Engineer: The target is an AMP-binding protein from a Syntrophomonadaceae bacterium, possibly a single domain of it: MQSENLAAMIHSQVRKYADRKQNALHYKEGDEWKGISWKEFGERIDNAAKGLLELGAKEGEMIAIYSENRPEWVICDYAIMSIKCATVAIYATNTAEQAEYIVDDSRSKIIFVDGQYQYDNVMKFYKGNTKIGRVIVFDKSVKIDENDEHIMYIDDLYELGRKSKKDA

The starting binder is a nanobody, numbered sequentially: EVKLVESGGGLVQPGGSLRLSCAASGSNFNRLTVGWYRQTPGKQRDLVADIFMTGLTNYGDSVKGRFTISRDNTKNTVYLQMNSLKPEDTAVYYCYGYRAGGPPYWGQGTQVTVSS

Backbone model:
Amino acid sequence: MQSENLAAMIHSQVRKYADRKQNALHYKEGDEWKGISWKEFGERIDNAAKGLLELGAKEGEMIAIYSENRPEWVICDYAIMSIKCATVAIYATNTAEQAEYIVDDSRSKIIFVDGQYQYDNVMKFYKGNTKIGRVIVFDKSVKIDENDEHIMYIDDLYELGRKSKKDA
Amino acid sequence: EVKLVESGGGLVQPGGSLRLSCAASGSNFNRLTVGWYRQTPGKQRDLVADIFMTGLTNYGDSVKGRFTISRDNTKNTVYLQMNSLKPEDTAVYYCYGYRAGGPPYWGQGTQVTVSS
């Protein structure tokens, strides 16, 4: 109920401010502040949501985010809510054992990870007893197994959503 | 760096079929979006079809139902099966590929001519 109202409010703001120069988000990269426009914010949310549907996310499922605060966390949280799923937050500093417990307890099939630390921890249990079948990595500098089709960067998810004909 | 080489073009009668192939080398093919554009003289290149790394396909409106794209990751090859060919399908067909966020790579093109 509340997530549906919040998602509708965000989509309304995106429609209202899409042509403006103002940014929806600001973040620091090195010594510089950078912005994401309301238009880009809405597009990324929609694309992530559609990408999750293409990966098999079902209404009522929990999807884990194992990350520091960053723009992608907010985008993916809203995308998860817009497809009537729920976010399971895993603190970026949690150990692999703590992350595994949370993933197993939530029965999450999809996990977002921030950087190399979170990625490496998930790889310790990824093919074990948990239900995780998809790993999506925020930081492009993370060295992933390029031959594992179930591991992708966030830009791959956005592209999947952009090409999808599903409705979010 | 990705290199793309097309084959399978030629002359065919209206209503006929052709199968185009595009062999890729130089990069992890599994991560590429790969597909086909076509171009007639004096016009822009138009999307024919592409296939994402997950297998999701997209088709241009004029070829839906007649053309089928597929990929074989073990052979680093993308295929375009073209059925029910029409004279307006006559064009140079270019293989293309890209990774999300990266630049596109293009083949040299193969001529397809549909004529009586």
């Amino acid at each position: 109920m509340q997530s549906e109202n919040l998602a509708a409010m965000i989509h309304s703001q995106v429609r209202k401010y899409a042509d403006r120069k103002q940014n929806a988000l600001h973040y620091k990269e090195g010594d510089e502040w950078k912005g994401i426009s309301w238009k880009e914010f809405g597009e990324r949310i929609d694309n992530a949501a559609k990408g999750l549907l293409e990966l098999g996310a079902k209404e009522g499922e929990m999807i884990a985010i194992y990350s520091e605060n960053r723009p992608e966390w907010v985008i993916c949280d809203y995308a998860i809510m817009s497809i009537k799923c729920a976010t399971v937050a895993i603190y970026a500093t949690n150990t692999a054992e703590q992350a595994e417990y949370i993933v197993d307890d939530s029965r999450s099939k999809i996990i977002f990870v921030d950087g190399q630390y979170q990625y490496d921890n998930v790889m310790k249990f990824y093919k074990g007893n948990t239900k995780i079948g998809r790993v999506i990595v925020f930081d492009k500098s993370v060295k992933i197994d390029e031959n594992d089709e179930h591991i992708m960067y966030i830009d791959d998810l956005y592209e999947l959503g952009r090409k999808s004909k599903k409705d979010a | 760096e990705v290199k793309l080489v097309e084959s399978g073009g030629g002359l065919v009668q209206p209503g006929g079929s052709l199968r185009l192939s595009c062999a890729a080398s130089g990069s992890n093919f599994n991560r590429l979006t790969v597909g086909w554009y076509r171009q007639t003289p004096g016009k822009q290149r138009d999307l024919v079809a592409d296939i994402f790394m997950t297998g999701l396909t997209n088709y241009g409106d004029s070829v839906k139902g007649r053309f089928t794209i597929s990929r074989d990751n073990t052979k680093n090859t993308v295929y375009l099966q073209m059925n029910s060919l029409k004279p307006e399908d006559t064009a140079v067909y270019y293989c293309y590929g890209y990774r999300a966020g990266g630049p596109p790579y293009w083949g040299q093109g193969t001529q397809v001519t549909v004529s009586s």

Where does it sit?

Analyst: Against the target's helical stretch from Asp155 to Lys163 and a nearby acidic loop around Glu146. All structures and binding outcomes here are computed predictions, not measurements.

Engineer: Assume N28Y and R31A are introduced. Is binding predicted to drop?

Analyst: Yes, sharply. Binder Asn28 and Arg31, in CDR1, both hydrogen-bond to that loop's backbone, and Arg31 forms a salt bridge with target Glu146. Alanine can do neither, a plausible cause, but the mutant has no reliable pose and the replacements can't be separated.

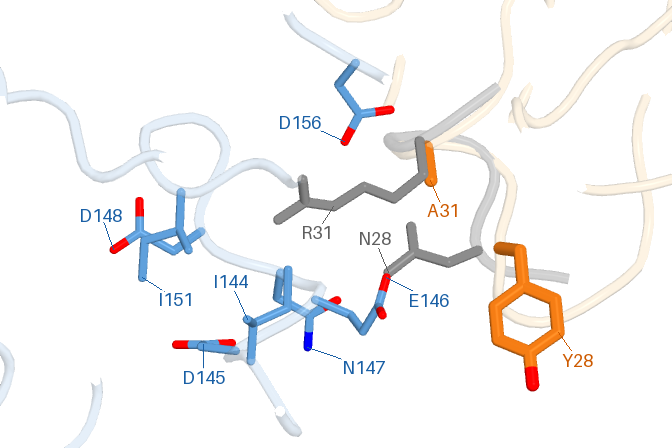
R31A and N28Y overlaid on the earlier pose near target Glu146 and Asp148, with old side chains gray, new ones orange and target residues blue. Throughout, dashed lines are the polar contacts of just the one model drawn; the description keeps to bonds found in a majority of the models.

Engineer: Would L56Y with R99K hurt binding?

Analyst: Yes, it's predicted to hurt badly. Binder Leu56, in CDR2, rests against target Glu54, Leu160 and Lys163, while Arg99, in CDR3, pairs with target Glu146. Lysine keeps the charge and tyrosine adds bulk, but no dependable placement emerges to show which matters.

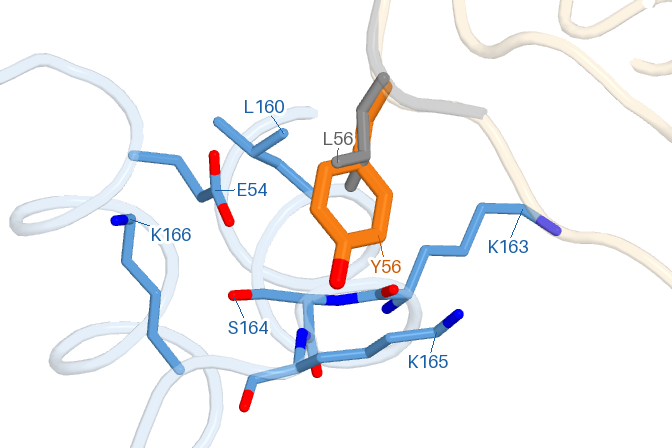
L56Y overlaid on the earlier pose near target Glu54, Leu160 and Lys163.

Engineer: Say we introduce Y98R. What happens?

Analyst: Predicted binding decreases steeply. Binder Tyr98, in CDR3, lies against target Glu159 and hydrogen-bonds to it and Lys163. Arginine gains a salt bridge to Glu159 but approaches the target's positive Arg162, and the pose shifts. Repulsion and lost ring packing probably outweigh the gain.

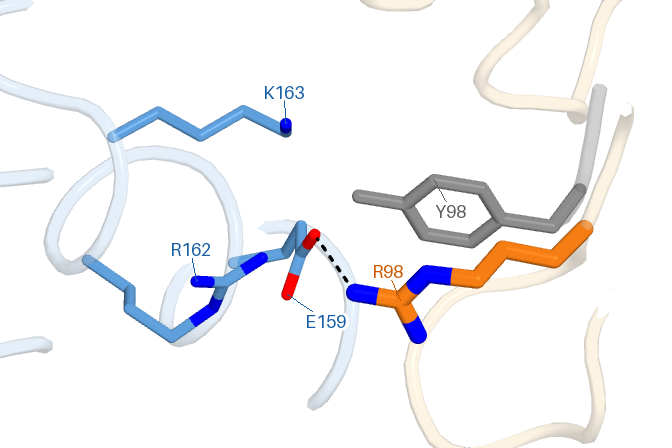
Y98R beside target Glu159, Arg162 and Lys163.

Engineer: Comment on whether L56Y alone favours binding.

Analyst: It strongly disfavours predicted binding. No convincing pose remains, so this replacement suffices to explain the earlier pair's drop. The space beside target Leu160 and Lys163 may fit leucine but not a larger, rigid ring.

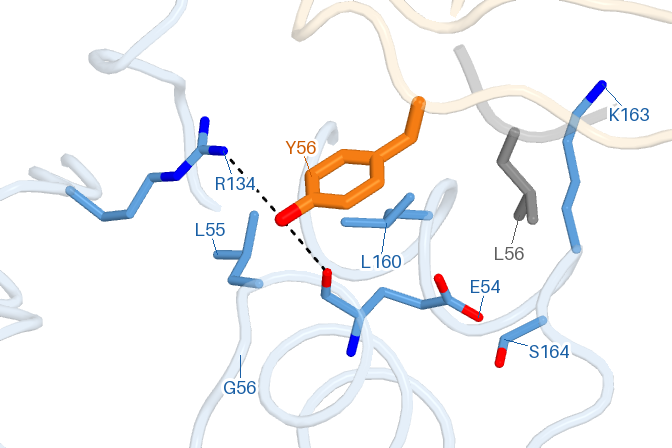
L56Y near target Glu54, Leu160 and Lys163.

Engineer: Assume N28P and N58D are introduced. Is binding predicted to drop?

Analyst: No, it's predicted to rise, and both carry forward. Binder Asn58, in CDR2, only grazes target Lys163 and Lys165, whereas aspartate forms a salt bridge with Lys165. Pro28 gives up the hydrogen bond to target Glu146's backbone, but binder Asn30 takes it over. Binder Tyr98 loses its bond to Lys163. The new charge pair may help, though neither replacement is isolated.

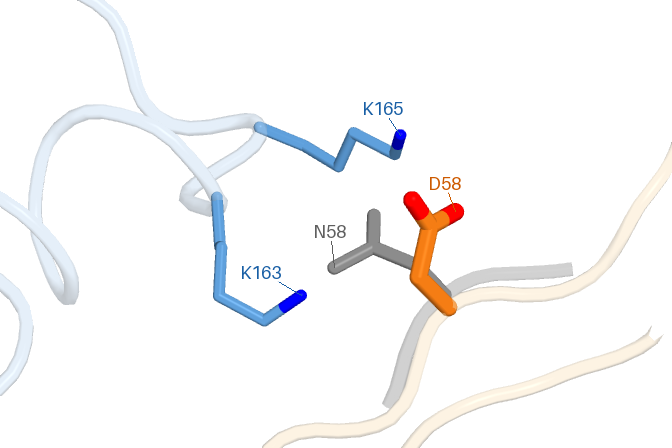
N58D beside target Lys163 and Lys165.

Engineer: Would Y98R hurt this new best design so far?

Analyst: Yes, it's predicted to hurt, though less severely than before. Arginine again trades tyrosine's packing and hydrogen bond for a salt bridge with target Glu159, at the apparent price of crowding the like charge of Arg162.

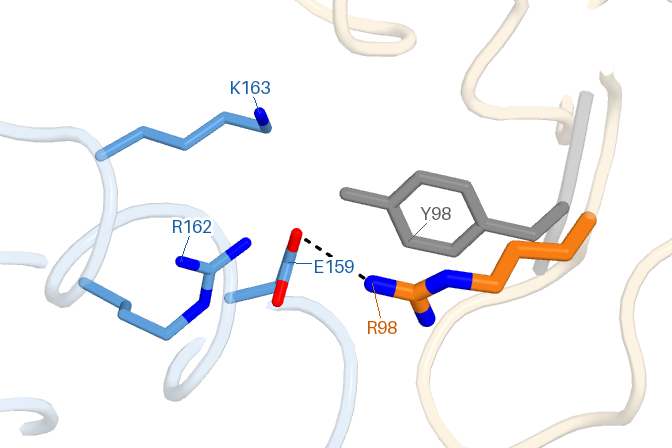
Y98R near target Glu159, Arg162 and Lys163.

Engineer: What happens if N30R accompanies Y98R?

Analyst: Predicted binding decreases against the best design so far. Binder Arg98 meets the same mixed charges. In CDR1, Arg30 loses asparagine's backbone hydrogen bond and merely brushes target Glu146, Asn147 and Glu149. Since Y98R alone gives a drop, this says little about N30R.

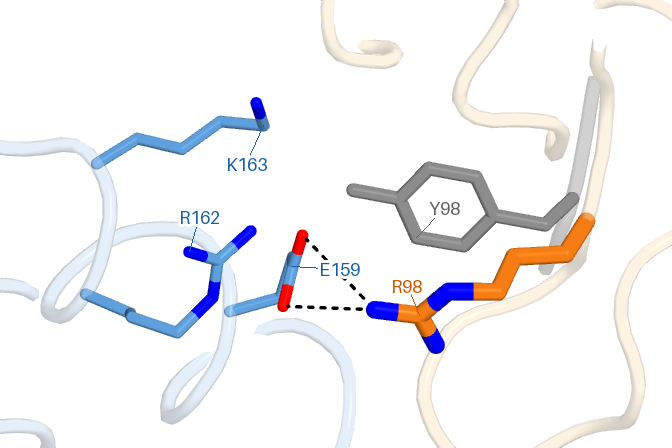
Y98R with target Glu159, Arg162 and Lys163.

Engineer: Comment on whether D50Q favours binding.

Analyst: It heavily disfavours predicted binding. Binder Asp50, in CDR2, forms a salt bridge with target Lys163. Glutamine is longer and neutral, and the mutant finds no reliable pose, suggesting that this charge pair anchors the interface.

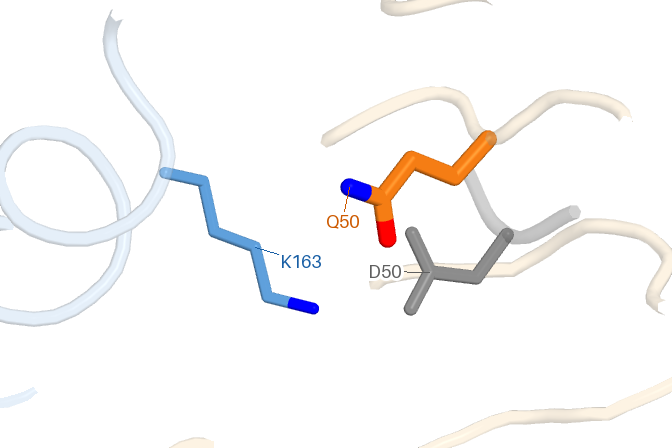
D50Q beside target Lys163.

Engineer: Assume R31I and F52V are introduced. Is binding predicted to drop?

Analyst: Yes, greatly. Isoleucine cannot reproduce binder Arg31's polar contacts with the acidic loop. Binder Phe52, in CDR2, spreads across target Asp156, Glu159, Leu160 and Lys163, and valine offers much less surface. Either loss could explain why the mutant has no trustworthy placement.

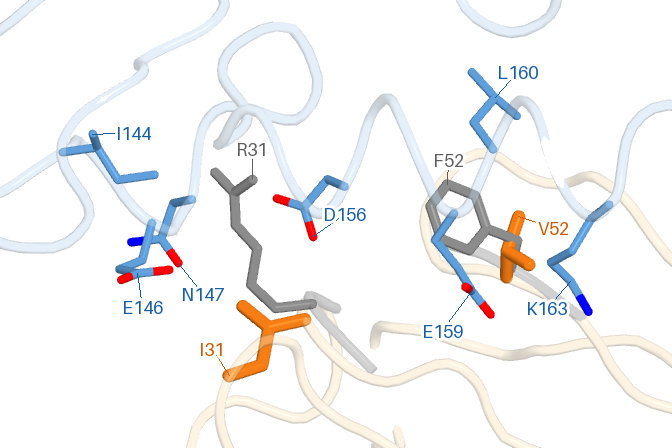
R31I and F52V overlaid on the earlier pose near target Glu146, Asp156 and Leu160.

Engineer: Would R31N with A100Y hurt?

Analyst: Yes, it's predicted to hurt a lot. Asparagine is polar but lacks the reach and charge binder Arg31 brings to target Glu146. Binder Ala100, in CDR3, sits against target Asp155 and Glu159, where tyrosine may not fit. With no settled pose, both explanations remain inferences.

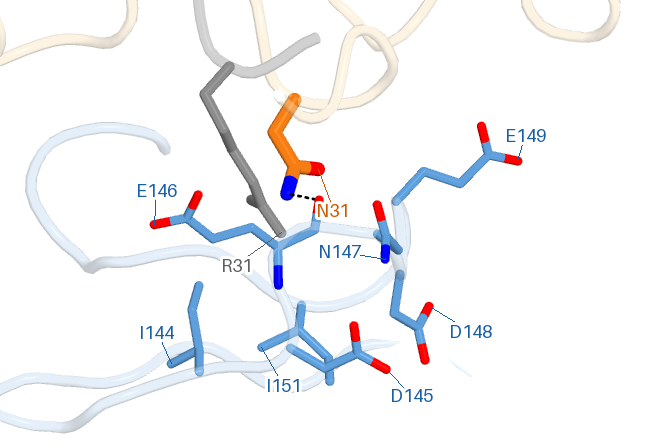
R31N near target Asp145, Glu146, Asp148 and Ile151.

Engineer: Say we introduce T54L. What happens?

Analyst: Predicted binding increases, so it joins the best design so far. Binder Thr54, in CDR2, touches target Leu160. Leucine keeps that contact and also reaches target Glu54, probably covering more nonpolar surface. Elsewhere, binder Asp58 gains a salt bridge to target Lys163 and Tyr98 a hydrogen bond to target Arg162, while binder Phe52 loses contact with target Asp156.

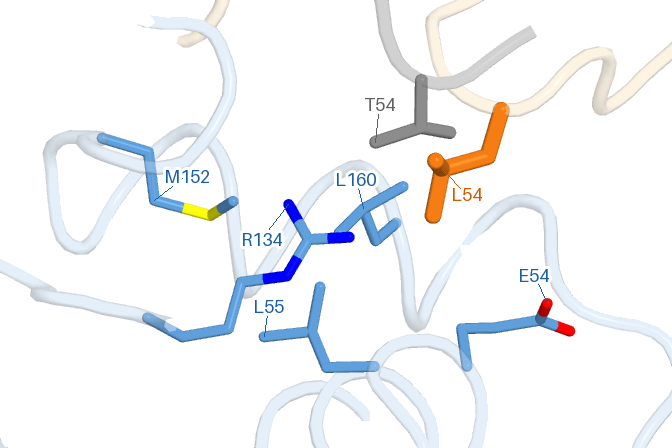
T54L near target Glu54, Leu55 and Leu160.

Engineer: Comment on whether L54I with A100R favours binding.

Analyst: The pair strongly disfavours predicted binding. Binder Ile54 keeps leucine's contacts and adds target Leu55. Binder Arg100 pairs with target Glu159 but loses alanine's contact with Asp155 and nears Arg162. Meanwhile binder Tyr98 loses its hold on Glu159, and Asp58 its bridge to target Lys163. Arginine displacing tyrosine is a plausible explanation, but isoleucine isn't cleared.

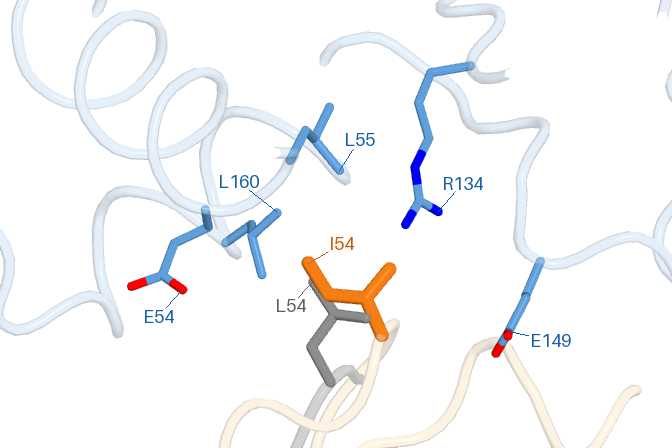
L54I near target Glu54, Leu55 and Leu160.

Engineer: Assume N30R and R99Y are introduced. Is binding predicted to drop?

Analyst: No, it's predicted to rise, and both are kept. Binder Asn30 by now hardly reaches target Glu146. Arg30 forms a salt bridge with it, hydrogen-bonds to the backbone of target Glu146, Asp148 and Ile151, and lies against Glu149. Binder Arg31 gives up some loop contacts and settles against target Tyr153 and Asp156. Binder Tyr99 loses arginine's bridge to Glu146 and makes no lasting contact. Arg30 engages far more than it did alongside Y98R, so its value may depend on its surroundings, and the credit stays with the pair.

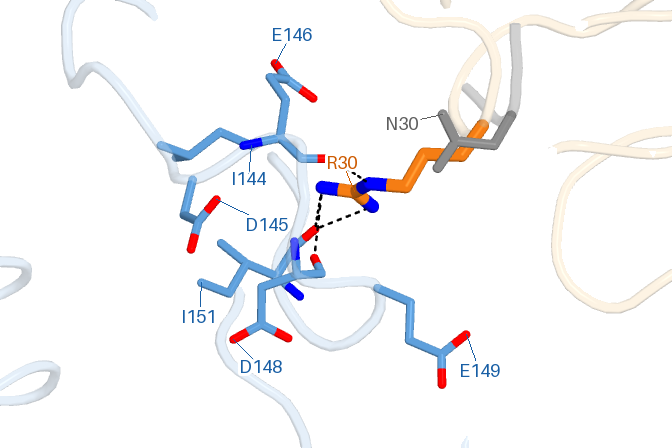
N30R beside target Glu146, Asp148, Glu149 and Ile151.

Engineer: Would P28R with R30N hurt?

Analyst: Yes, it's predicted to hurt. Binder Arg28 touches target Glu146, much as proline does, while Asn30 keeps only the contact with target Glu149. Binder Arg31 recovers backbone hydrogen bonds to the loop but leaves target Tyr153 and loses its own bridge to Glu146. Losing both salt bridges there may explain the decline.

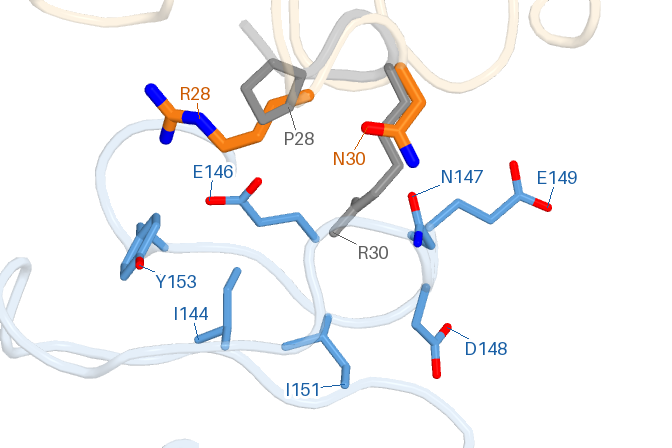
R30N and P28R near target Glu146, Asp148 and Glu149.

Engineer: What happens with R30D and M53V?

Analyst: Predicted binding decreases drastically. Aspartate replaces binder Arg30 with a negative charge facing an acidic loop, so repulsion seems likely. Binder Met53, in CDR2, only skims target Met152, Asp156 and Leu160, but valine could still matter, and there is no credible pose to distinguish their effects.

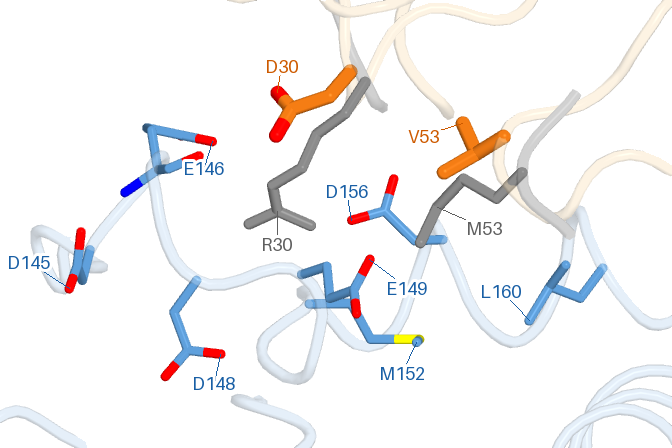
R30D and M53V overlaid on the earlier pose near target Glu146, Met152 and Leu160.

Engineer: Which design is best overall?

Analyst: The one carrying N28P, N30R, T54L, N58D and R99Y. It has a confidently modelled interface and is predicted to bind far better than the start: EVKLVESGGGLVQPGGSLRLSCAASGSPFRRLTVGWYRQTPGKQRDLVADIFMLGLTDYGDSVKGRFTISRDNTKNTVYLQMNSLKPEDTAVYYCYGYYAGGPPYWGQGTQVTVSS

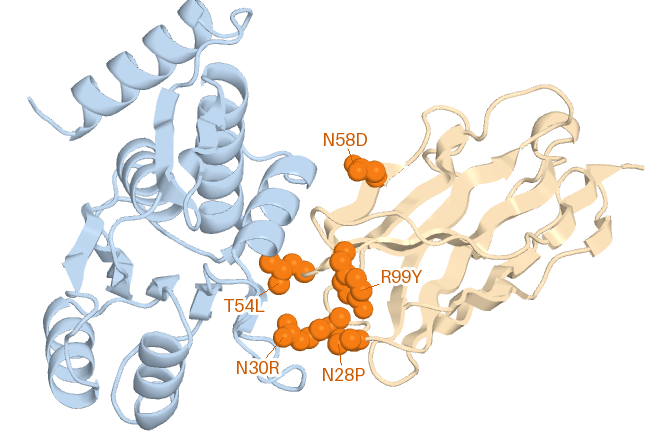
The whole final complex, with the target pale blue, the binder pale orange and side chains that differ from the start as orange spheres.

Engineer: What does this target want from a binder?

Analyst: The predictions favour charges matched patch by patch, with close packing between. Binder Arg30 and Arg31 supply long, positive hydrogen-bond donors around target Glu146, while binder Asp50 and Asp58 meet target Lys163. Binder Phe52, Leu54 and Leu56 cover target Leu160 with nonpolar side chains. Binder Tyr98 offers a neutral, hydrogen-bonding ring to target Glu159 and Arg162, with the small Ala100 nearby.

They disfavour glutamine at binder position 50, tyrosine at 56 and arginine at 98, each seen alone. On weaker evidence from paired replacements, avoid removing either CDR1 arginine, shrinking Phe52 or enlarging Ala100. A new salt bridge is not expected to pay if it costs packing and puts a like charge next door.